The target is mitochondrial glutaredoxin-2.

Target sequence: MADQVKQMVQDKIKANKVMVFSKSYCPYCKKAKNVLAKYSIDKSSFEVMELDLMADQAEANLIQEVMKGLTGASSVPRVFVNGKFIGGGDDTEKLDKSGELKKLLVGAGAIHEEL

Starting minibinder sequence: GEVEAFVFAAEDGDAYEFPPDFSRDFLAALRRKGFTADMLENDLERLRELAEEAAREFPDRIRRHYREQGLTDATLIVTIRHNGEIYDFRVNFQ

Co-folded model of the target and the binder:
Amino acid sequence: MADQVKQMVQDKIKANKVMVFSKSYCPYCKKAKNVLAKYSIDKSSFEVMELDLMADQAEANLIQEVMKGLTGASSVPRVFVNGKFIGGGDDTEKLDKSGELKKLLVGAGAIHEEL
Amino acid sequence: GEVEAFVFAAEDGDAYEFPPDFSRDFLAALRRKGFTADMLENDLERLRELAEEAAREFPDRIRRHYREQGLTDATLIVTIRHNGEIYDFRVNFQ
């Protein structure tokens, strides 16, 4: 079970240019999603998993434990771009304000730079 | 309508949710101290004061959550859902 959940999490992180692990009622998760929503990210490669809305809450808890192992914390949000952890809510906002988030998203092919 | 509460320890823009039984006990404490749903739109300052008082009922449970998550300078965020609307506010805890 735990190994299968870890594999599924890693597969989602790899398969999506942007992957967010979130809880729907968390204000920092809303902040991260609002920041990302400013970029016209191709929805076919952008996934948000709302852990609180999963039918299997035992699986949701295992996902949070996997997040702790991969990122150092089981907190939300956990944001990945191009298979790499970029941070939580404050980190995502800081990268946006500095222009670095745009660079990461272009580099991942998640958005296109306009001329 | 129904009122739901979710309590987080927040540090550096990350949220570490308390167990559901803590959030239920916290909401019960808020209600005992006079919380009513109309305060969400009409008296947020009073609601914050009640939440600070409620937090003081659970010092060991809060500190335990901080230790378990490795937090040293966290604040509490209380999120309340009522009639599909989300209200959140910070609560100082020392």

All structures and effects described here come from structure prediction, and no binding was measured.

In round 1, D12G is computed to be favorable. Binder loop residue 12 only grazes target Asp90 before and after, but the neighboring binder Gly13 gains a backbone-to-backbone hydrogen bond with target Gly89. Removing a negative charge near Asp90 may let the loop settle closer. This variant becomes the template, the design on which further substitutions are made.

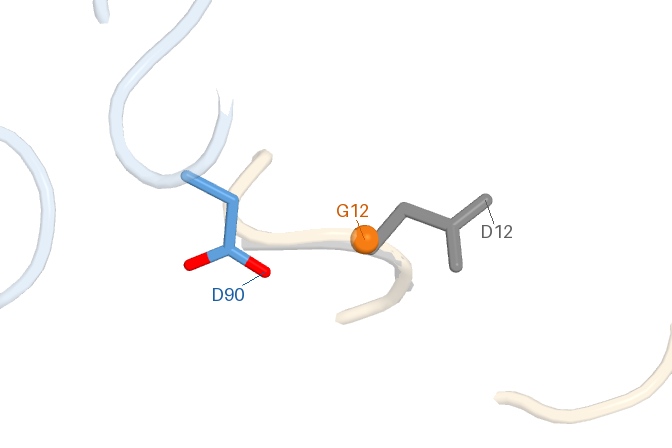
D12G near target Asp90, with the old side chain in gray, the new residue in orange and target residues in blue. In every panel, a dashed line is a polar contact in that particular model; the text goes by what most predictions agree on, which may be fewer bonds.

In round 2, A10W is computed to be strongly unfavorable. Binder Ala10, on the first strand, rests against target Tyr28, whereas the tryptophan variant cannot be placed reliably on the target. The site probably has no room for an indole ring, and Ala10 stays.

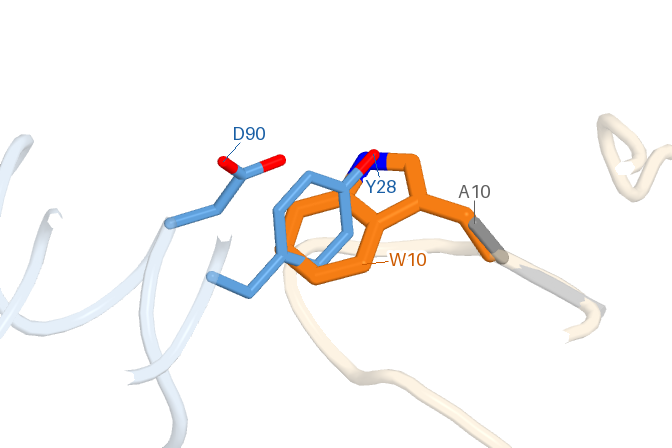
A10W laid onto the template's pose, with target Tyr28 and Asp90.

Round 3 tests A15Y, which is predicted to carry a large penalty. Binder Ala15, on the second strand, forms a main-chain hydrogen bond with the backbone of target Val76. With tyrosine, no dependable binding mode emerges, perhaps because the ring cannot fit where the backbones meet. The template is unchanged.

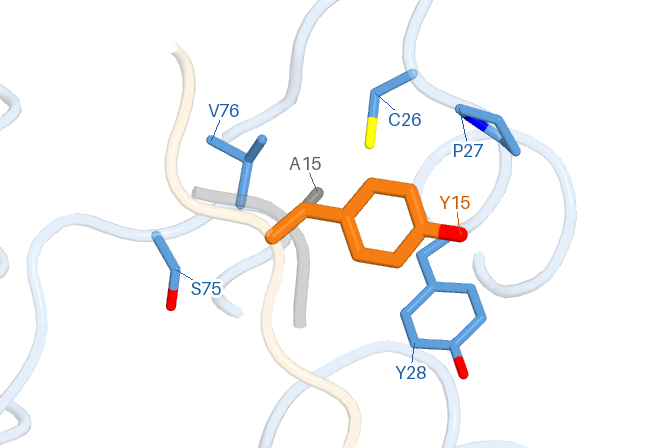
A15Y with target Cys26, Pro27, Tyr28, Ser75 and Val76.

F8W, in round 4, is computed to be unfavorable. This first-strand side chain trades target Tyr25 and Cys26 for Pro27 and Tyr28. Binder Ile77 loses its contacts with the latter pair, and binder Glu17 stops resting on Tyr25. The larger ring seems to displace its neighbors, and neither a new hydrogen bond (binder Asp14 to target Ser75) nor a salt bridge (binder Arg81 to target Asp52) compensates. Phe8 is retained.

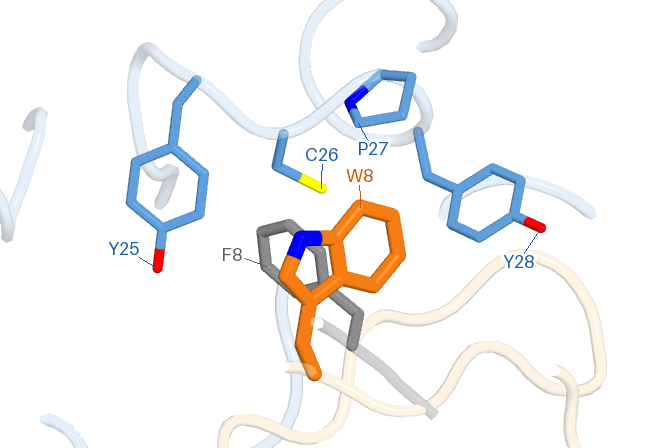
F8W with target Tyr25, Cys26, Pro27 and Tyr28.

In round 5, the prediction for R81Y is strongly unfavorable. Binder Arg81, on the third strand, only brushes target Ser24 and Tyr25, and tyrosine makes no lasting contact. Binder Asp14 gains a hydrogen bond to target Ser75, but binder Ile77 leaves target Pro27 and Tyr28, and binder Arg90 loses its bond to Tyr28. The sheet may shift, although the local contacts do not explain so large an effect. Arg81 stays.

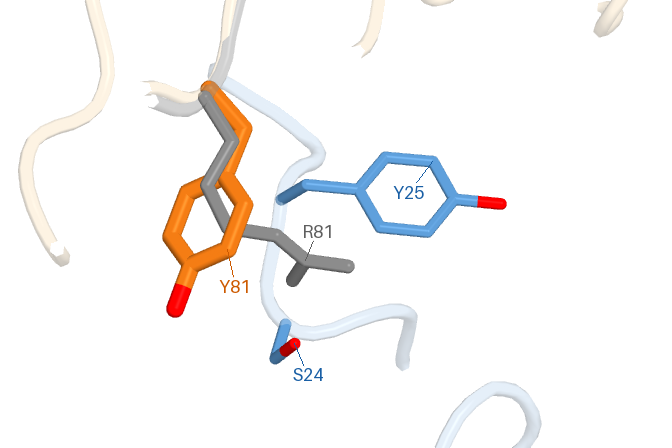
R81Y with target Ser24 and Tyr25.

Round 6 introduces D88N, which is computed to be neutral. Either side chain, on the fourth strand, lies against target Pro27, suggesting that the charge is dispensable. Binder Gly13, Ile77 and Thr79 lose their links to target Gly89, Tyr28 and Tyr25, respectively, at no evident net cost. The template keeps Asp88.

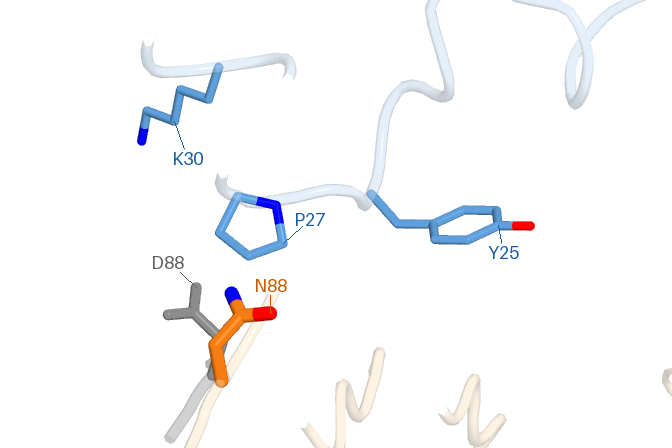
D88N with target Tyr25, Pro27 and Lys30.

In round 7, D88E is computed to be unfavorable. Contact with target Pro27 persists, while the bond from binder Gly13 to target Gly89 disappears. D88N loses that bond without penalty, so the extra length of glutamate may be responsible, though the contacts do not show how. The substitution is dropped.

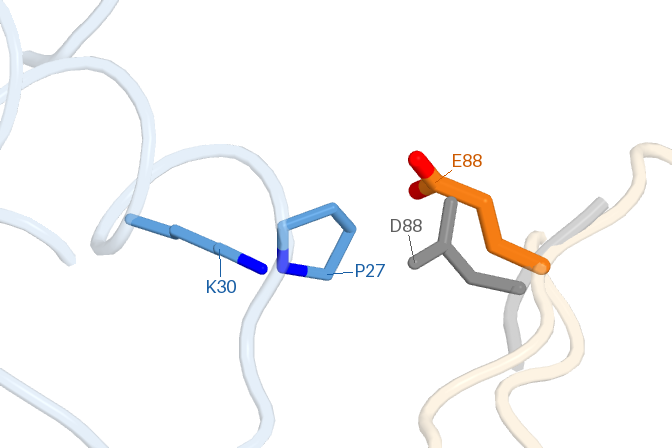
D88E with target Pro27 and Lys30.

T79V, in round 8, is computed to be strongly favorable. Both residues sit against target Tyr25 from the binder's third strand, and no contacts change. Valine keeps threonine's branched shape but replaces its hydroxyl with a methyl, which probably suits the aromatic ring and avoids burying a polar group. Val79 enters the template.

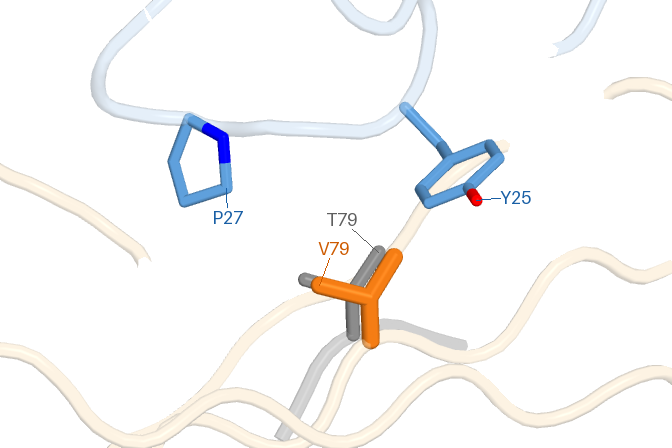
T79V with target Tyr25 and Pro27.

Round 9 tests A15M, with an unfavorable predicted result. Methionine preserves the backbone bond to target Val76 and reaches target Cys26, Pro27 and Tyr28, while binder Val79 also meets Pro27. However, binder Ile77 loses Pro27 and binder Arg90 loses its bond to Tyr28. Together with A15Y, this suggests that larger side chains crowd the site even when they add contacts. Ala15 remains.

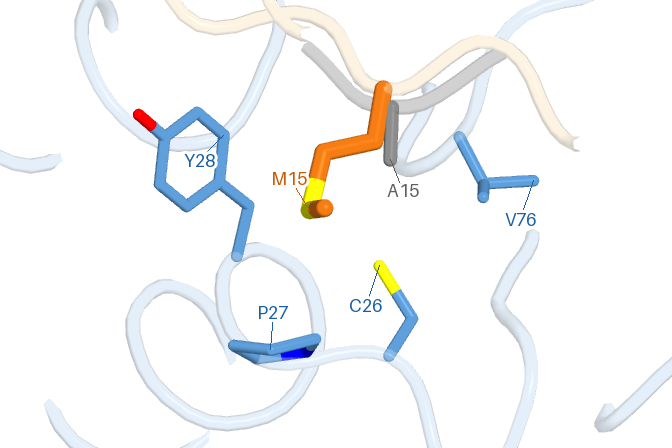
A15M with target Cys26, Pro27, Tyr28 and Val76.

In round 10, L50I is computed to be neutral. Neither residue, in the binder's third helix, engages the target consistently, and the fold appears to tolerate the similar side chain. The template keeps Leu50.

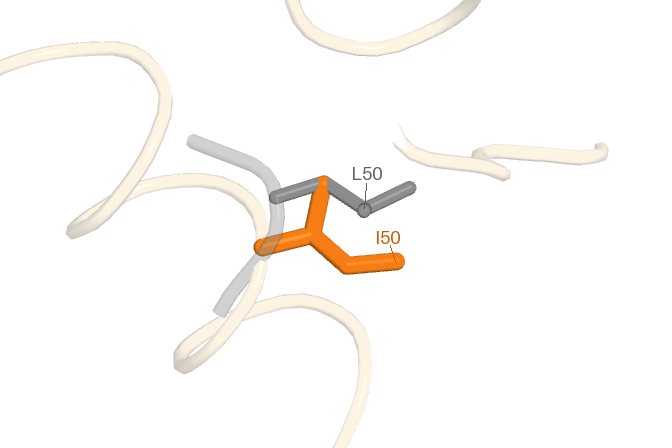
L50I, with no target residue near enough to be drawn.

I77N, in round 11, is computed to be unfavorable. Binder Ile77, on the third strand, covers target Pro27 and Tyr28, whereas asparagine hardly reaches Tyr28. Binder Phe8 moves onto that pair from target Tyr25 and Cys26. Binder Arg90 loses its bond to Tyr28, and binder Asp14 gains one to target Ser75. A polar amide is probably a poor match for these rings, and it is not carried forward.

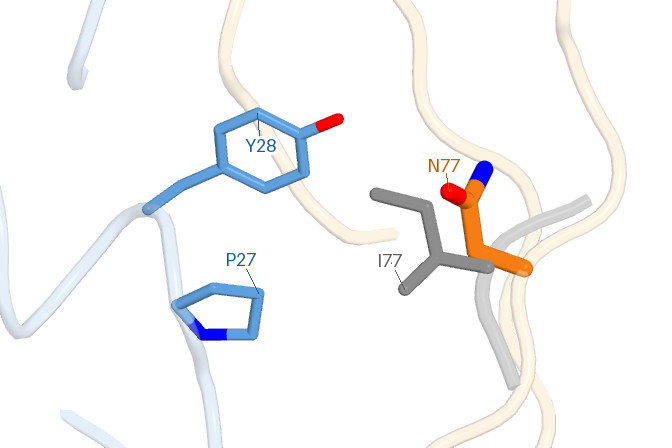
I77N with target Pro27 and Tyr28.

In round 12, R90E makes essentially no computed difference. Binder Arg90, on the fourth strand, hydrogen-bonds to target Tyr28, while glutamate has no stable partner on the target. That bond therefore seems to add little, and its loss is unlikely to explain earlier penalties. Arg90 stays.

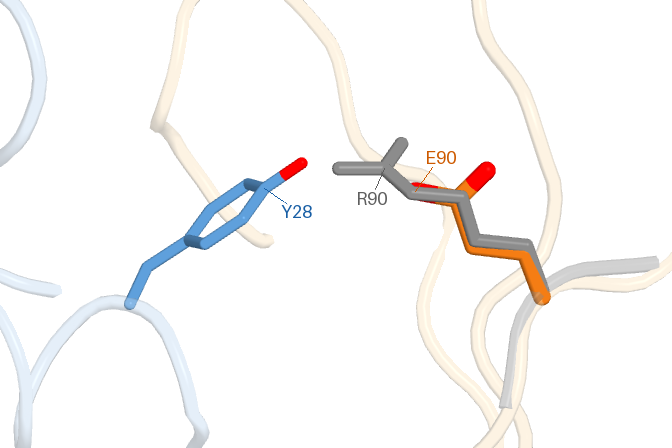
R90E with target Tyr28.

Round 13 introduces G12N, which is computed to be neutral. Asparagine also just skims target Asp90, and binder Ile77 loses contact with target Tyr28. Since both uncharged residues serve equally, the gain in round 1 more likely reflects removal of the charge than glycine's flexibility. Gly12 is retained.

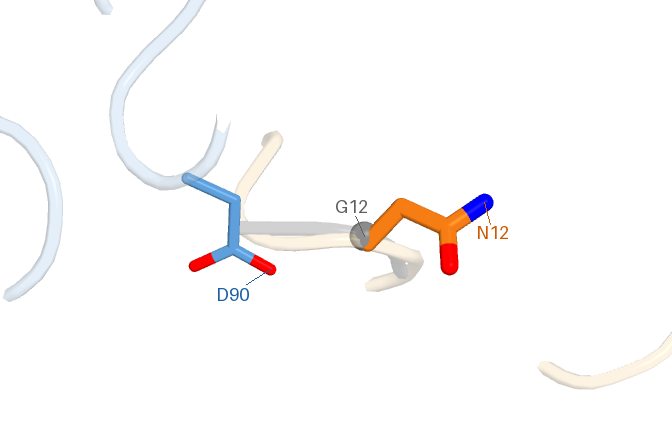
G12N with target Asp90.

In round 14, I77V is computed to be favorable. The shorter side chain gives up target Pro27 but still leans on target Tyr28. The contacts alone do not explain the gain; valine may fit more easily while keeping the nonpolar character that asparagine lacks. Val77 joins the template.

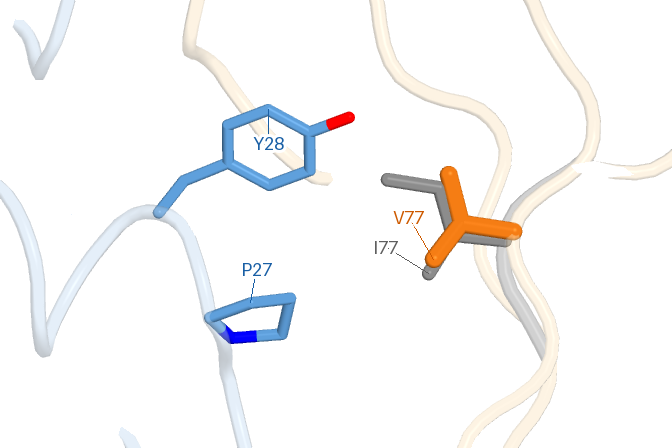
I77V with target Pro27 and Tyr28.

For V79H, in round 15, the computed effect is strongly unfavorable. Histidine keeps valine's contact with target Tyr25, hydrogen-bonds to its backbone and extends to target Cys26 and Pro27. Meanwhile, binder Phe8 loses Cys26 and binder Val77 loses target Tyr28. The larger, more polar ring probably disrupts the surrounding packing, and Val79 stays.

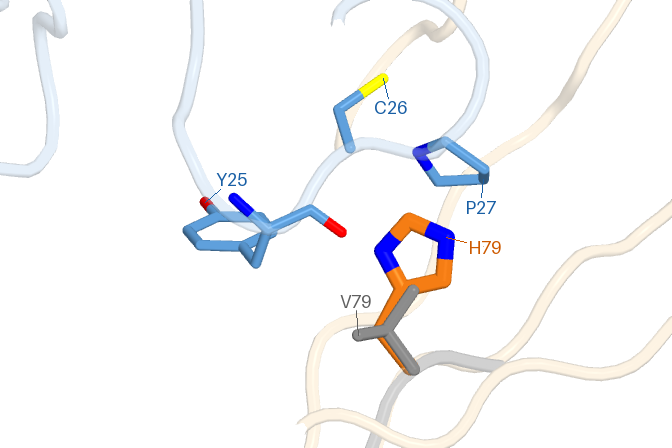
V79H with target Tyr25, Cys26 and Pro27.

Round 16 tests G13Y, which is computed to be strongly unfavorable. The backbone of binder Gly13 hydrogen-bonds to target Gly89 and Asp90. Tyrosine replaces these bonds with packing against target Tyr28, Lys31, Gly89 and Asp90 and a hydrogen bond to Lys31, while binder Asp14 comes off target Ser75. The loop probably needs glycine's small size to approach closely, and the substitution is discarded.

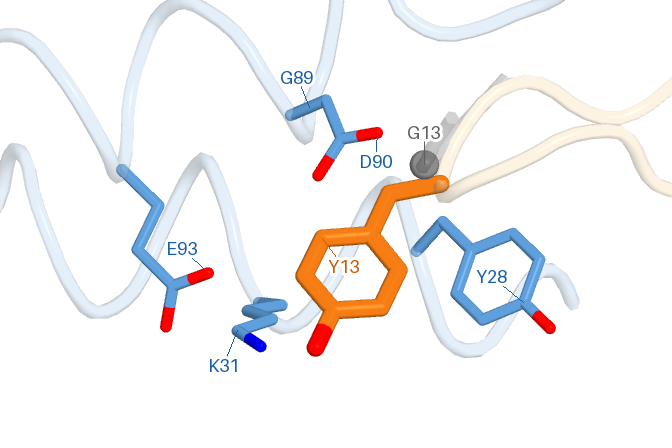
G13Y with target Tyr28, Lys31, Gly89, Asp90 and Glu93.

The best design overall is D12G/I77V/T79V. It is computed to be much more favorable than the starting minibinder, and its interface is predicted with confidence.

Final sequence: GEVEAFVFAAEGGDAYEFPPDFSRDFLAALRRKGFTADMLENDLERLRELAEEAAREFPDRIRRHYREQGLTDATLVVVIRHNGEIYDFRVNFQ

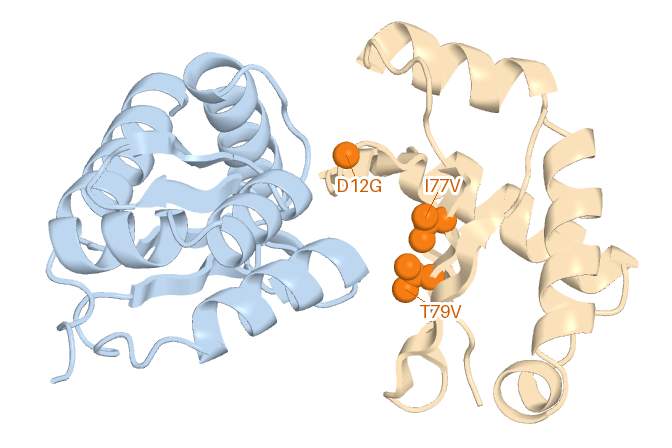
The final complex, with the target in pale blue, the binder in pale orange and the D12G/I77V/T79V substitutions as orange spheres.

The predictions favor a binder that covers target Tyr25 through Tyr28 with a closely fitted, mostly nonpolar sheet. Binder Phe6, Phe8, Val79 and Ile86 meet target Tyr25, with Phe8 also reaching Cys26, and binder Ala10 and Val77 meet target Tyr28. Valine is the preferred residue among those tried at binder positions 77 and 79. Against target Pro27, binder position 88 accepts aspartate or asparagine better than the longer glutamate.

They also favor small residues where the backbones meet: binder Ala15 at target Val76, and binder Gly13 at target Gly89 and Asp90, with an uncharged neighbor at position 12. Binder Asp14 and Glu17 form salt bridges with target Arg78 and Lys23, respectively, and binder Tyr16 rests on target Ala73 and Ser75, although these three binder positions are untested.

The changes predicted to be worth avoiding in the binder are added bulk at positions 8, 10, 13 and 15, polar side chains at 77 and 79, aspartate at 12 and tyrosine at 81. On this modelled surface, extra contacts are a poor trade for existing backbone bonds and snug packing.